# Reading a nanobody interface on the UPF0102 protein CUN60_09260

An arginine reaches from a loop of the target, the UPF0102 protein CUN60_09260 from Pseudomonadota, into a site that also spans strands and a helical surface. The binder is a 120-residue nanobody whose binding loops are CDR1, CDR2 and CDR3. Every structure and outcome here is a computed prediction, untested by experiment.

Target sequence: MVHQHRKIGNEGESLALEYLKKQGLSLIVANFNSRFGEIDLIMHDGDSYLFVEVKKRKLGLNHAIESINYSKQQKLVKTAQYFLLKLGRDVNCRFDAVVLDSDGRIEWLKNIITL

Starting binder: EVQLLESGGGEVQPGGSLRLSCAASGFTYSVPFESWYRQAPGKQREWVSEIFADGITNYAESVKGRFTISRDNAKNTLYLQMSSLRAEDTAVYYCAKLEVLPTGDVEQHWGQGTLVTVKP

In silico complex, binder last:
Amino acid sequence: MVHQHRKIGNEGESLALEYLKKQGLSLIVANFNSRFGEIDLIMHDGDSYLFVEVKKRKLGLNHAIESINYSKQQKLVKTAQYFLLKLGRDVNCRFDAVVLDSDGRIEWLKNIITL
Amino acid sequence: EVQLLESGGGEVQPGGSLRLSCAASGFTYSVPFESWYRQAPGKQREWVSEIFADGITNYAESVKGRFTISRDNAKNTLYLQMSSLRAEDTAVYYCAKLEVLPTGDVEQHWGQGTLVTVKP
């Protein structure tokens, strides 16, 4: 593995990236930034661009906080729209999450934001 | 300075073949994928094909089985092998490369294009 992934900001994002690559996905960019926000991973599965948020599961907490709140969803969507503008063409896309727990278990949640 | 230079366009009869080239220079940062686009007279620019850094390729339905995208990393050159050409393939063909900046932002770079004309 070449050091092309040095932009990955934490261990959780690196684990998520490795997992998704093993599923056959291509990395487009890690930590994509816009004035509106940031997307953890932008991947491609051969058909669609995937805007991926990496989350740690909070064990032992009775929270419905695993979902992305409305304000975060708006920032994520605007940042994805900025990326799509830069790409310069219509593409299939969706928003996914990769949820990690302390045991190293990984859950890939597809289509977490309905546009 | 980033430069993309297409070549290989020309006139060809229906059923013929052409190979387009896109020589690249001046890229400093990562290029996760490279693409070909085309624009026919009076139409919007349309995506034709892409190749990812890991070698995976995708094609527009209208060109599947007839066009092949490839890359020579030693020459820093992107290719589009076109075969079984049809009148509807007549267009200016552009290469494009997405560059990922150190900030995490991206820049899409375009060449000036090469004309392909398939004569009736």

Numbering is sequential along each chain and follows no antibody scheme. At the start, the target's Arg89 meets the binder's Tyr37, Trp47 and Glu50, while CDR1 covers target Ile28 and CDR3 lies against target Tyr82, Phe83 and Lys86.

## Ile56 to Thr, Asn58 to Tyr, Pro102 to Trp

Following these swaps, how does predicted binding compare with the start?

Result: It is far worse, and the start is retained. In CDR2, Asn58 hydrogen-bonds to the backbone of target Gly46 and Ile56 only grazes the target, while Pro102 in CDR3 has no stable contact. The mutant cannot be placed reliably, so no single swap can be blamed.

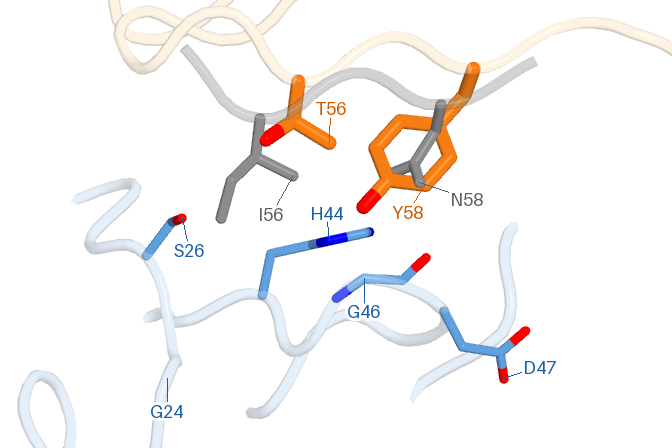
Asn58 to Tyr and Ile56 to Thr near target Ser26 and Gly46, with old side chains gray, new ones orange and target residues blue. Each close-up shows one of several predicted models, with close polar atoms joined by dashes; the text follows the consensus of the predictions, so the two can differ.

## Asp54 to Phe, Glu107 to Arg

Judge this mutant: does predicted binding drop?

Result: Yes, steeply. Binder Asp54 hydrogen-bonds to target Ser26, and binder Glu107 forms a salt bridge with target Lys86. No dependable complex emerges after the swaps, plausibly because phenylalanine cannot make that hydrogen bond and arginine brings like charges together.

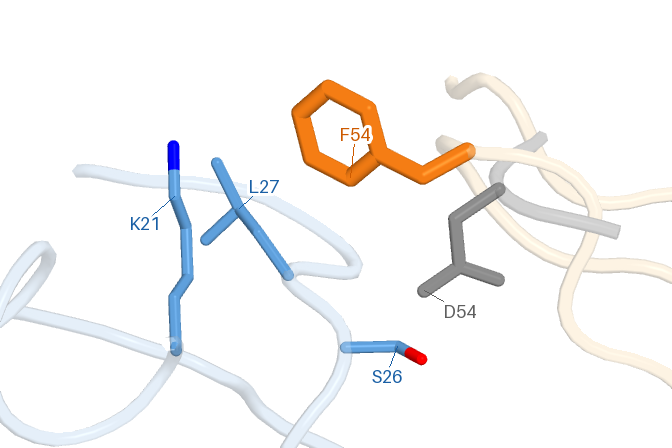
Asp54 to Phe beside target Lys21, Ser26 and Leu27.

## Glu50 to Phe, Asp54 to Leu

Do these CDR2 swaps affect modelled binding?

Result: They seem to: it weakens greatly. The binder's Glu50 pairs with target Arg89, and its Asp54 with target Ser26. The mutant's position is uncertain, but hydrophobic side chains can supply neither polar interaction, which may explain the loss.

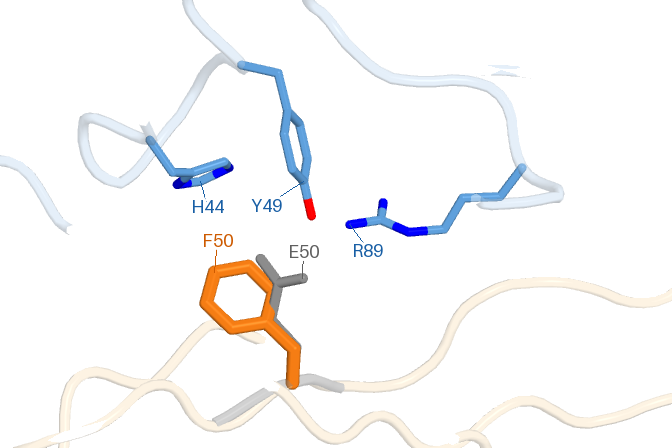
Glu50 to Phe, overlaid on the earlier pose, with target His44, Tyr49 and Arg89.

## Pro32 to Val, Pro102 to Gln

True or false: this mutant is predicted to bind less tightly than the best design so far?

Result: True, far less tightly. Pro32 in CDR1 rests against target Ile28, whereas binder Pro102 has no regular partner. The mutant finds no convincing fit. Proline restricts the backbone, so these swaps may loosen either loop.

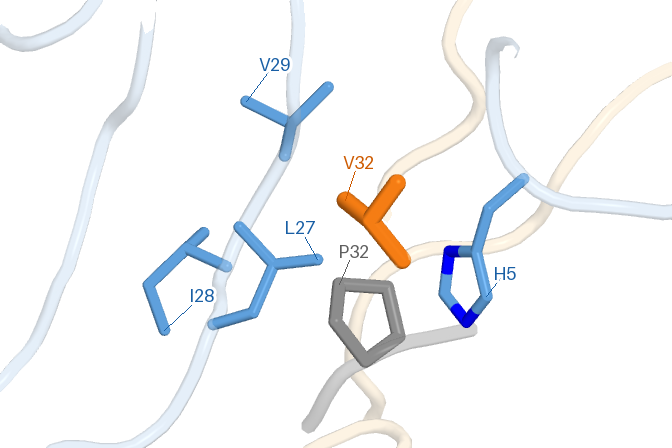
Pro32 to Val near target Leu27, Ile28 and Val29.

## Asn58 to Asp, Val106 to Ile

Is this mutant expected to bind less well than the best design so far?

Result: Yes, much less well. Binder Val106 nestles among target Phe32, Phe83 and Lys86, where isoleucine may be too large. Aspartate also lacks the amide through which binder Asn58 may bond to the backbone of target Gly46. Without a trustworthy complex, both ideas remain inferences.

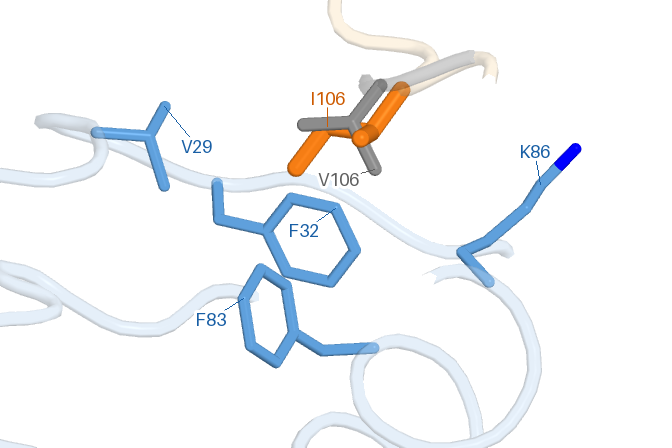
Val106 to Ile, overlaid on the earlier pose, among target Phe32, Phe83 and Lys86.

## Phe33 to Ile, Phe52 to Ser, Leu98 to Phe

Following these swaps, how does predicted binding compare with the best design so far?

Result: It is better, and all three swaps are carried forward. In CDR1, Ile33 keeps the contact with target Ile28 and trades target Leu87 for Tyr49. In CDR3, Phe98 extends beyond target Phe83 to Lys86 and Leu87.

There are costs: binder Ser52 gives up the ring's contacts with target Ser26, Ile28 and His44, and framework Tyr37 lets go of target Arg89. The new packing may outweigh these losses, though no swap can be credited alone.

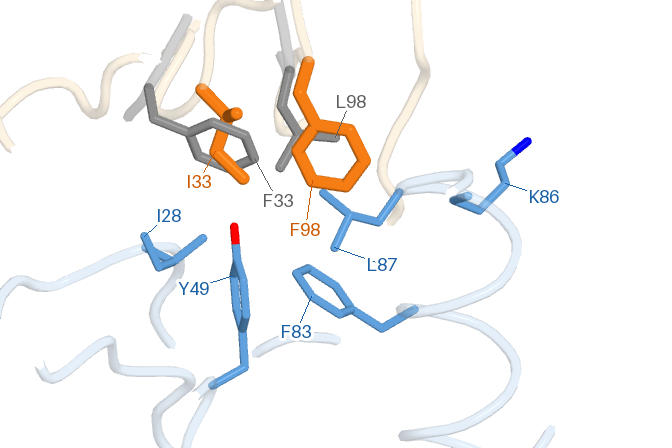
Phe33 to Ile and Leu98 to Phe with target Ile28, Tyr49, Phe83 and Leu87.

## Ile33 to Leu, Phe98 to Tyr, Thr103 to Arg

Judge this mutant: does computed binding drop?

Result: Yes, sharply. Binder Ile33 and Phe98 sit against largely hydrophobic surfaces, while binder Thr103 only brushes target Asn33. Altered branching or a buried hydroxyl could spoil the packing, but the mutant's placement is too doubtful to tell.

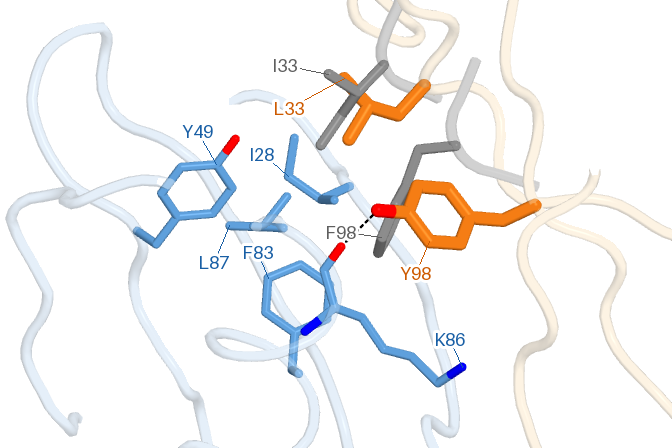
Ile33 to Leu and Phe98 to Tyr with target Ile28, Tyr49 and Phe83.

## Phe98 to Leu, Gly104 to Asn

Do these CDR3 swaps affect predicted binding?

Result: They seem to: it improves, and both are kept. Binder Asn104 preserves glycine's backbone hydrogen bond with target Asn33, while its new side chain lies against target Asn31 and bonds to that residue's backbone. Binder Leu98 holds target Phe83 and Leu87 but releases Lys86.

Elsewhere, the binder's Glu50 gains a hydrogen bond to target His44 and its Val106 gains contacts with target Phe83 and Lys86, though its Ile33 leaves target Tyr49. An amide suits exposed backbone and may help, but the swaps are not tested separately.

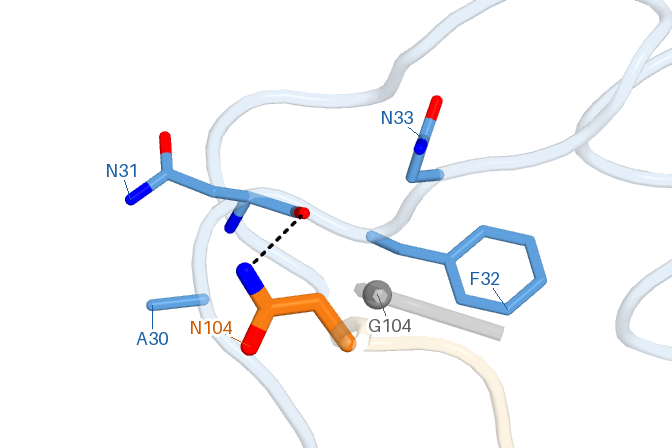
Gly104 to Asn beside target Asn31, Phe32 and Asn33.

## Ser30 to Asp, Ala53 to Pro

True or false: this mutant is modelled to bind less tightly than the best design so far?

Result: True, by a wide margin. Neither original residue has a lasting target contact, and binder Asp30 even gains a salt bridge with target Arg6. However, binder Leu98 loses target Leu87, and binder Val106 loses its backbone bond to target Lys86. Pro53, also without a partner, might distort CDR2; the contacts do not fully explain so large a fall.

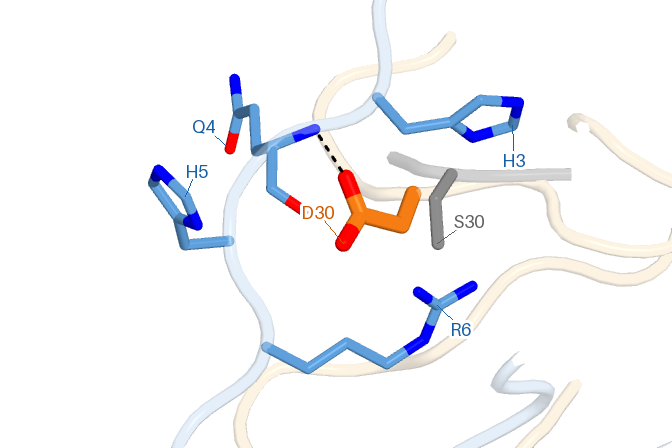
Ser30 to Asp near target His5 and Arg6.

## Ile33 to Met, Asn58 to Gln

Is this mutant predicted to bind less well than the best design so far?

Result: No, about as well, though neither swap is adopted. Binder Gln58 keeps the bond to the backbone of target Gly46, as a similar amide might. Binder Met33 contacts target His44 in place of Ile28, and binder Glu50 loses a hydrogen bond to target Tyr49. The changes appear to balance.

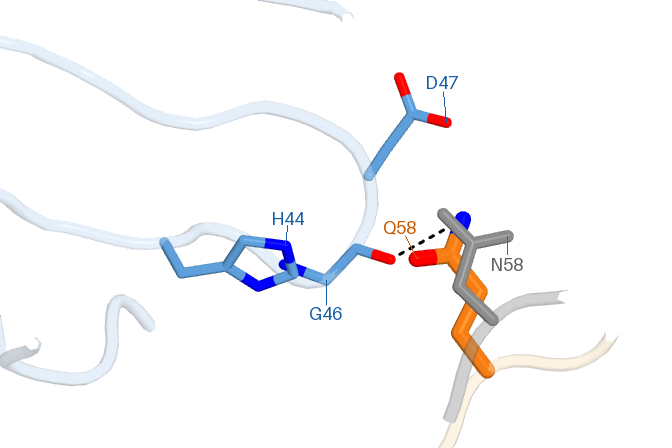
Asn58 to Gln beside target His44, Gly46 and Asp47.

## Asp54 to Asn, Leu98 to Tyr

Following these swaps, how does expected binding compare with the best design so far?

Result: It is far worse. Binder Asp54 bonds to target Ser26, and binder Leu98 lies against target Phe83 and Leu87. The mutant has no reliable bound arrangement. Both mutants carrying Tyr98 fare badly, suggesting that its hydroxyl suits this patch poorly, although each has other swaps.

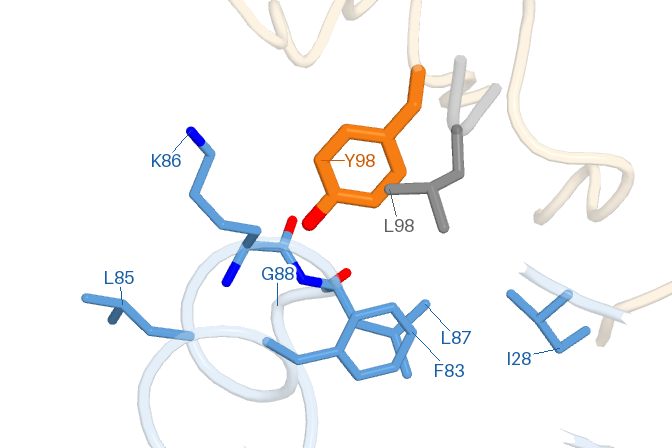
Leu98 to Tyr, overlaid on the earlier pose, near target Phe83, Lys86 and Leu87.

## Glu50 to Leu, Asp105 to Met

Judge this mutant: does modelled binding drop?

Result: Yes, heavily. Binder Glu50 hydrogen-bonds to target His44 and Tyr49 and pairs with Arg89, whereas leucine merely leans on His44. Binder Met105 touches target Asn33 and Tyr82 but loses aspartate's hydrogen bond to Tyr82. Nonpolar contact seems a poor substitute for these polar links.

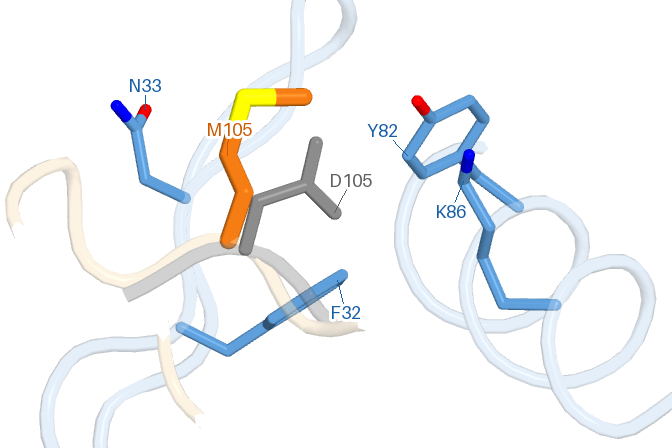
Asp105 to Met near target Asn33 and Tyr82.

## Leu98 to Lys, Val106 to Tyr

Do these swaps affect computed binding?

Result: They seem to: it weakens severely. The binder's Leu98 and Val106 both press against target Phe83, and the mutant cannot be positioned with confidence. Lysine probably puts charge on a greasy surface, while tyrosine may overfill valine's space.

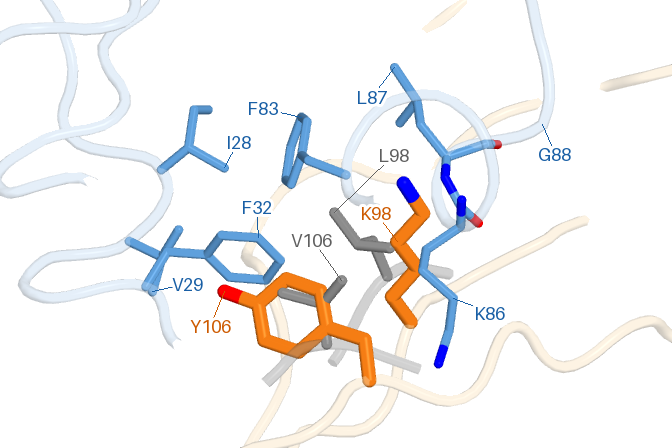
Val106 to Tyr and Leu98 to Lys, overlaid on the earlier pose, with target Phe32, Phe83 and Leu87.

## Leu98 to Asp, Val106 to Ile

True or false: this mutant is expected to bind less tightly than the best design so far?

Result: True, much less tightly. The same packing around target Phe83 is at stake, and no credible complex forms. Burying aspartate there is likely costly, and isoleucine again appears in a poor mutant without being tested alone.

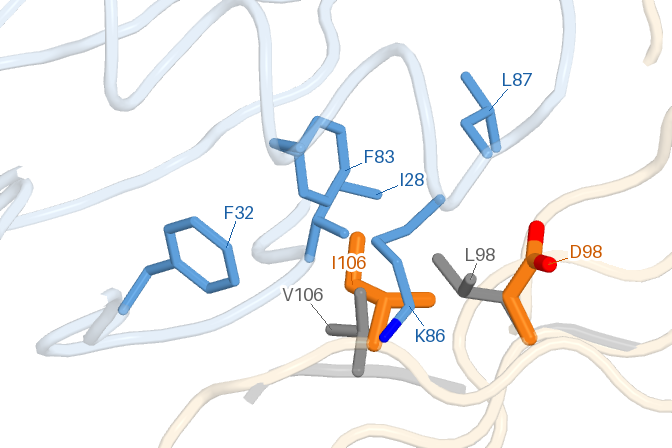
Val106 to Ile and Leu98 to Asp, overlaid on the earlier pose, with target Phe32, Phe83 and Lys86.

## Asp54 to Asn, Leu98 to His, Glu107 to Asp

Is this mutant predicted to bind less well than the best design so far?

Result: Yes, far less well. Binder Glu107 now only skims target Lys86, so shortening it may matter little. Polar histidine beside target Phe83 and Leu87, or a changed partner for target Ser26, seems a likelier cause, but the new contacts are unresolved.

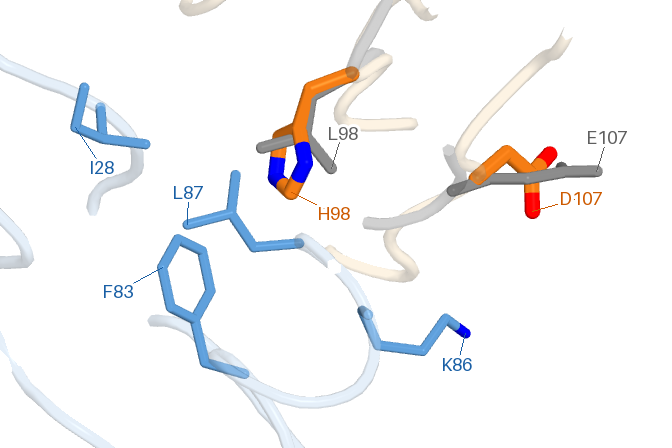
Leu98 to His and Glu107 to Asp, overlaid on the earlier pose, with target Phe83, Lys86 and Leu87.

## Ser52 to Phe, Ile56 to Val

Following these CDR2 swaps, how does predicted binding compare with the best design so far?

Result: It is better, and both are carried forward. Binder Ser52 scarcely reaches target Ser26, whereas Phe52 covers target Ile28, His44 and Tyr49, and binder Ile33 regains Tyr49. Binder position 56 goes from glancing contacts to nothing steady. The ring's packing plausibly outweighs the hydrogen bonds lost from binder Glu50 to target His44 and from binder Asn58 to target Gly46, though valine may contribute too.

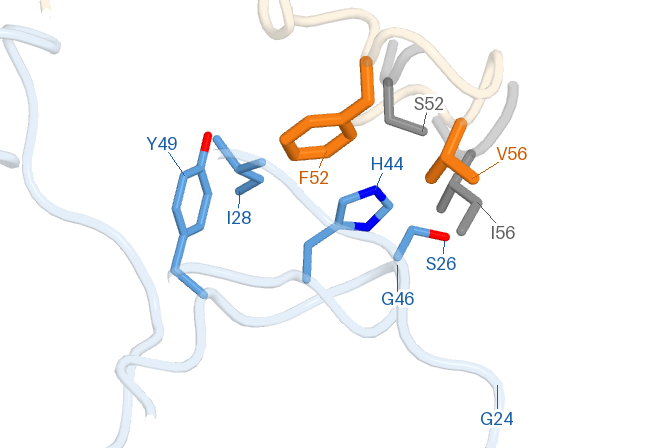
Ser52 to Phe and Ile56 to Val with target Ser26, Ile28, His44 and Tyr49.

## Asp54 to Leu, Leu98 to Arg, Val106 to Ser

Judge this mutant: does expected binding drop?

Result: Yes, drastically. Leucine cannot replace binder Asp54's hydrogen bond to target Ser26, and the binder's Leu98 and Val106, both against target Phe83, turn polar. This reversal of chemistry may be why no clear binding mode appears.

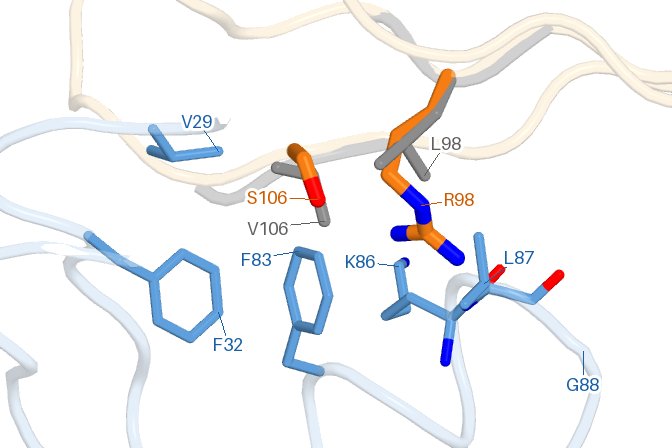
Val106 to Ser and Leu98 to Arg, overlaid on the earlier pose, with target Phe32, Phe83 and Lys86.

## Pro32 to His, Asp105 to Gly

Do these swaps affect predicted binding?

Result: They seem to: it weakens greatly. Binder Pro32 rests on target Ile28, while binder Asp105 bonds to target Tyr82 and, backbone to backbone, target Asn33. The mutant's placement is unreliable. Glycine removes the side chain that meets Tyr82, and both swaps may make their loops floppier.

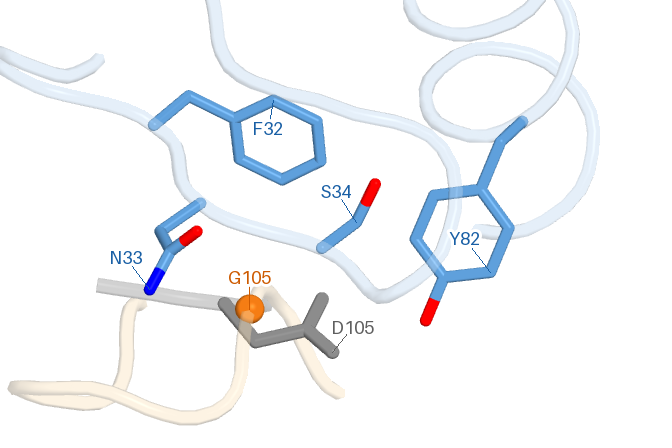
Asp105 to Gly, overlaid on the earlier pose, near target Asn33 and Tyr82.

## What this target wants from a binder

The best design overall comes from the Ser52 to Phe, Ile56 to Val mutant and is predicted to bind far better than the start, with a confidently modelled interface. Its net swaps are Phe33 to Ile, Ile56 to Val and Gly104 to Asn, since positions 52 and 98 return to their starting residues.

Final binder: EVQLLESGGGEVQPGGSLRLSCAASGFTYSVPIESWYRQAPGKQREWVSEIFADGVTNYAESVKGRFTISRDNAKNTLYLQMSSLRAEDTAVYYCAKLEVLPTNDVEQHWGQGTLVTVKP

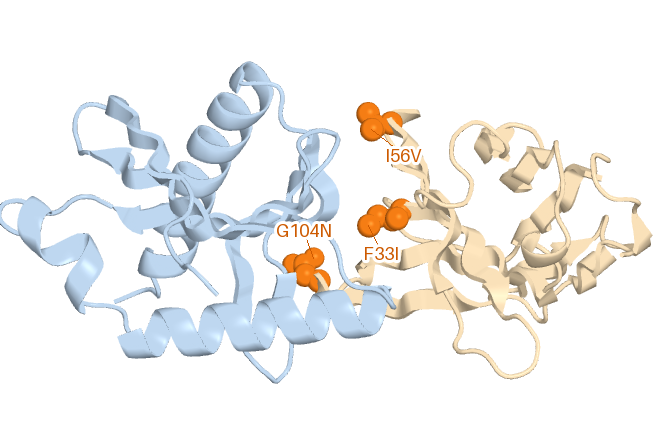
The final complex, with the target pale blue, the binder pale orange and side chains that differ from the start as orange spheres.

The predictions favor hydrophobic cover in two regions. On the target's strands, the binder's Pro32, Ile33 and aromatic Phe52 gather around target Ile28. On the helical surface, the binder's Leu98 and compact Val106 meet target Phe83, and phenylalanine also appears tolerated at 98.

Around these patches, they favor matched polar groups: binder Glu50 for target Arg89 and Tyr49, binder Asp54 for target Ser26, binder Asn104 for the target backbone at Asn31, and binder Asp105 for target Tyr82. Framework Tyr37 and Trp47, never varied, also lie against target Arg89.

Because every mutant combines swaps, lessons about single positions remain inferences. With that caution, the predictions disfavor polar or charged residues at binder position 98, hydrophobic ones at 50 and 54, and replacing Pro32, Asp105 or Val106.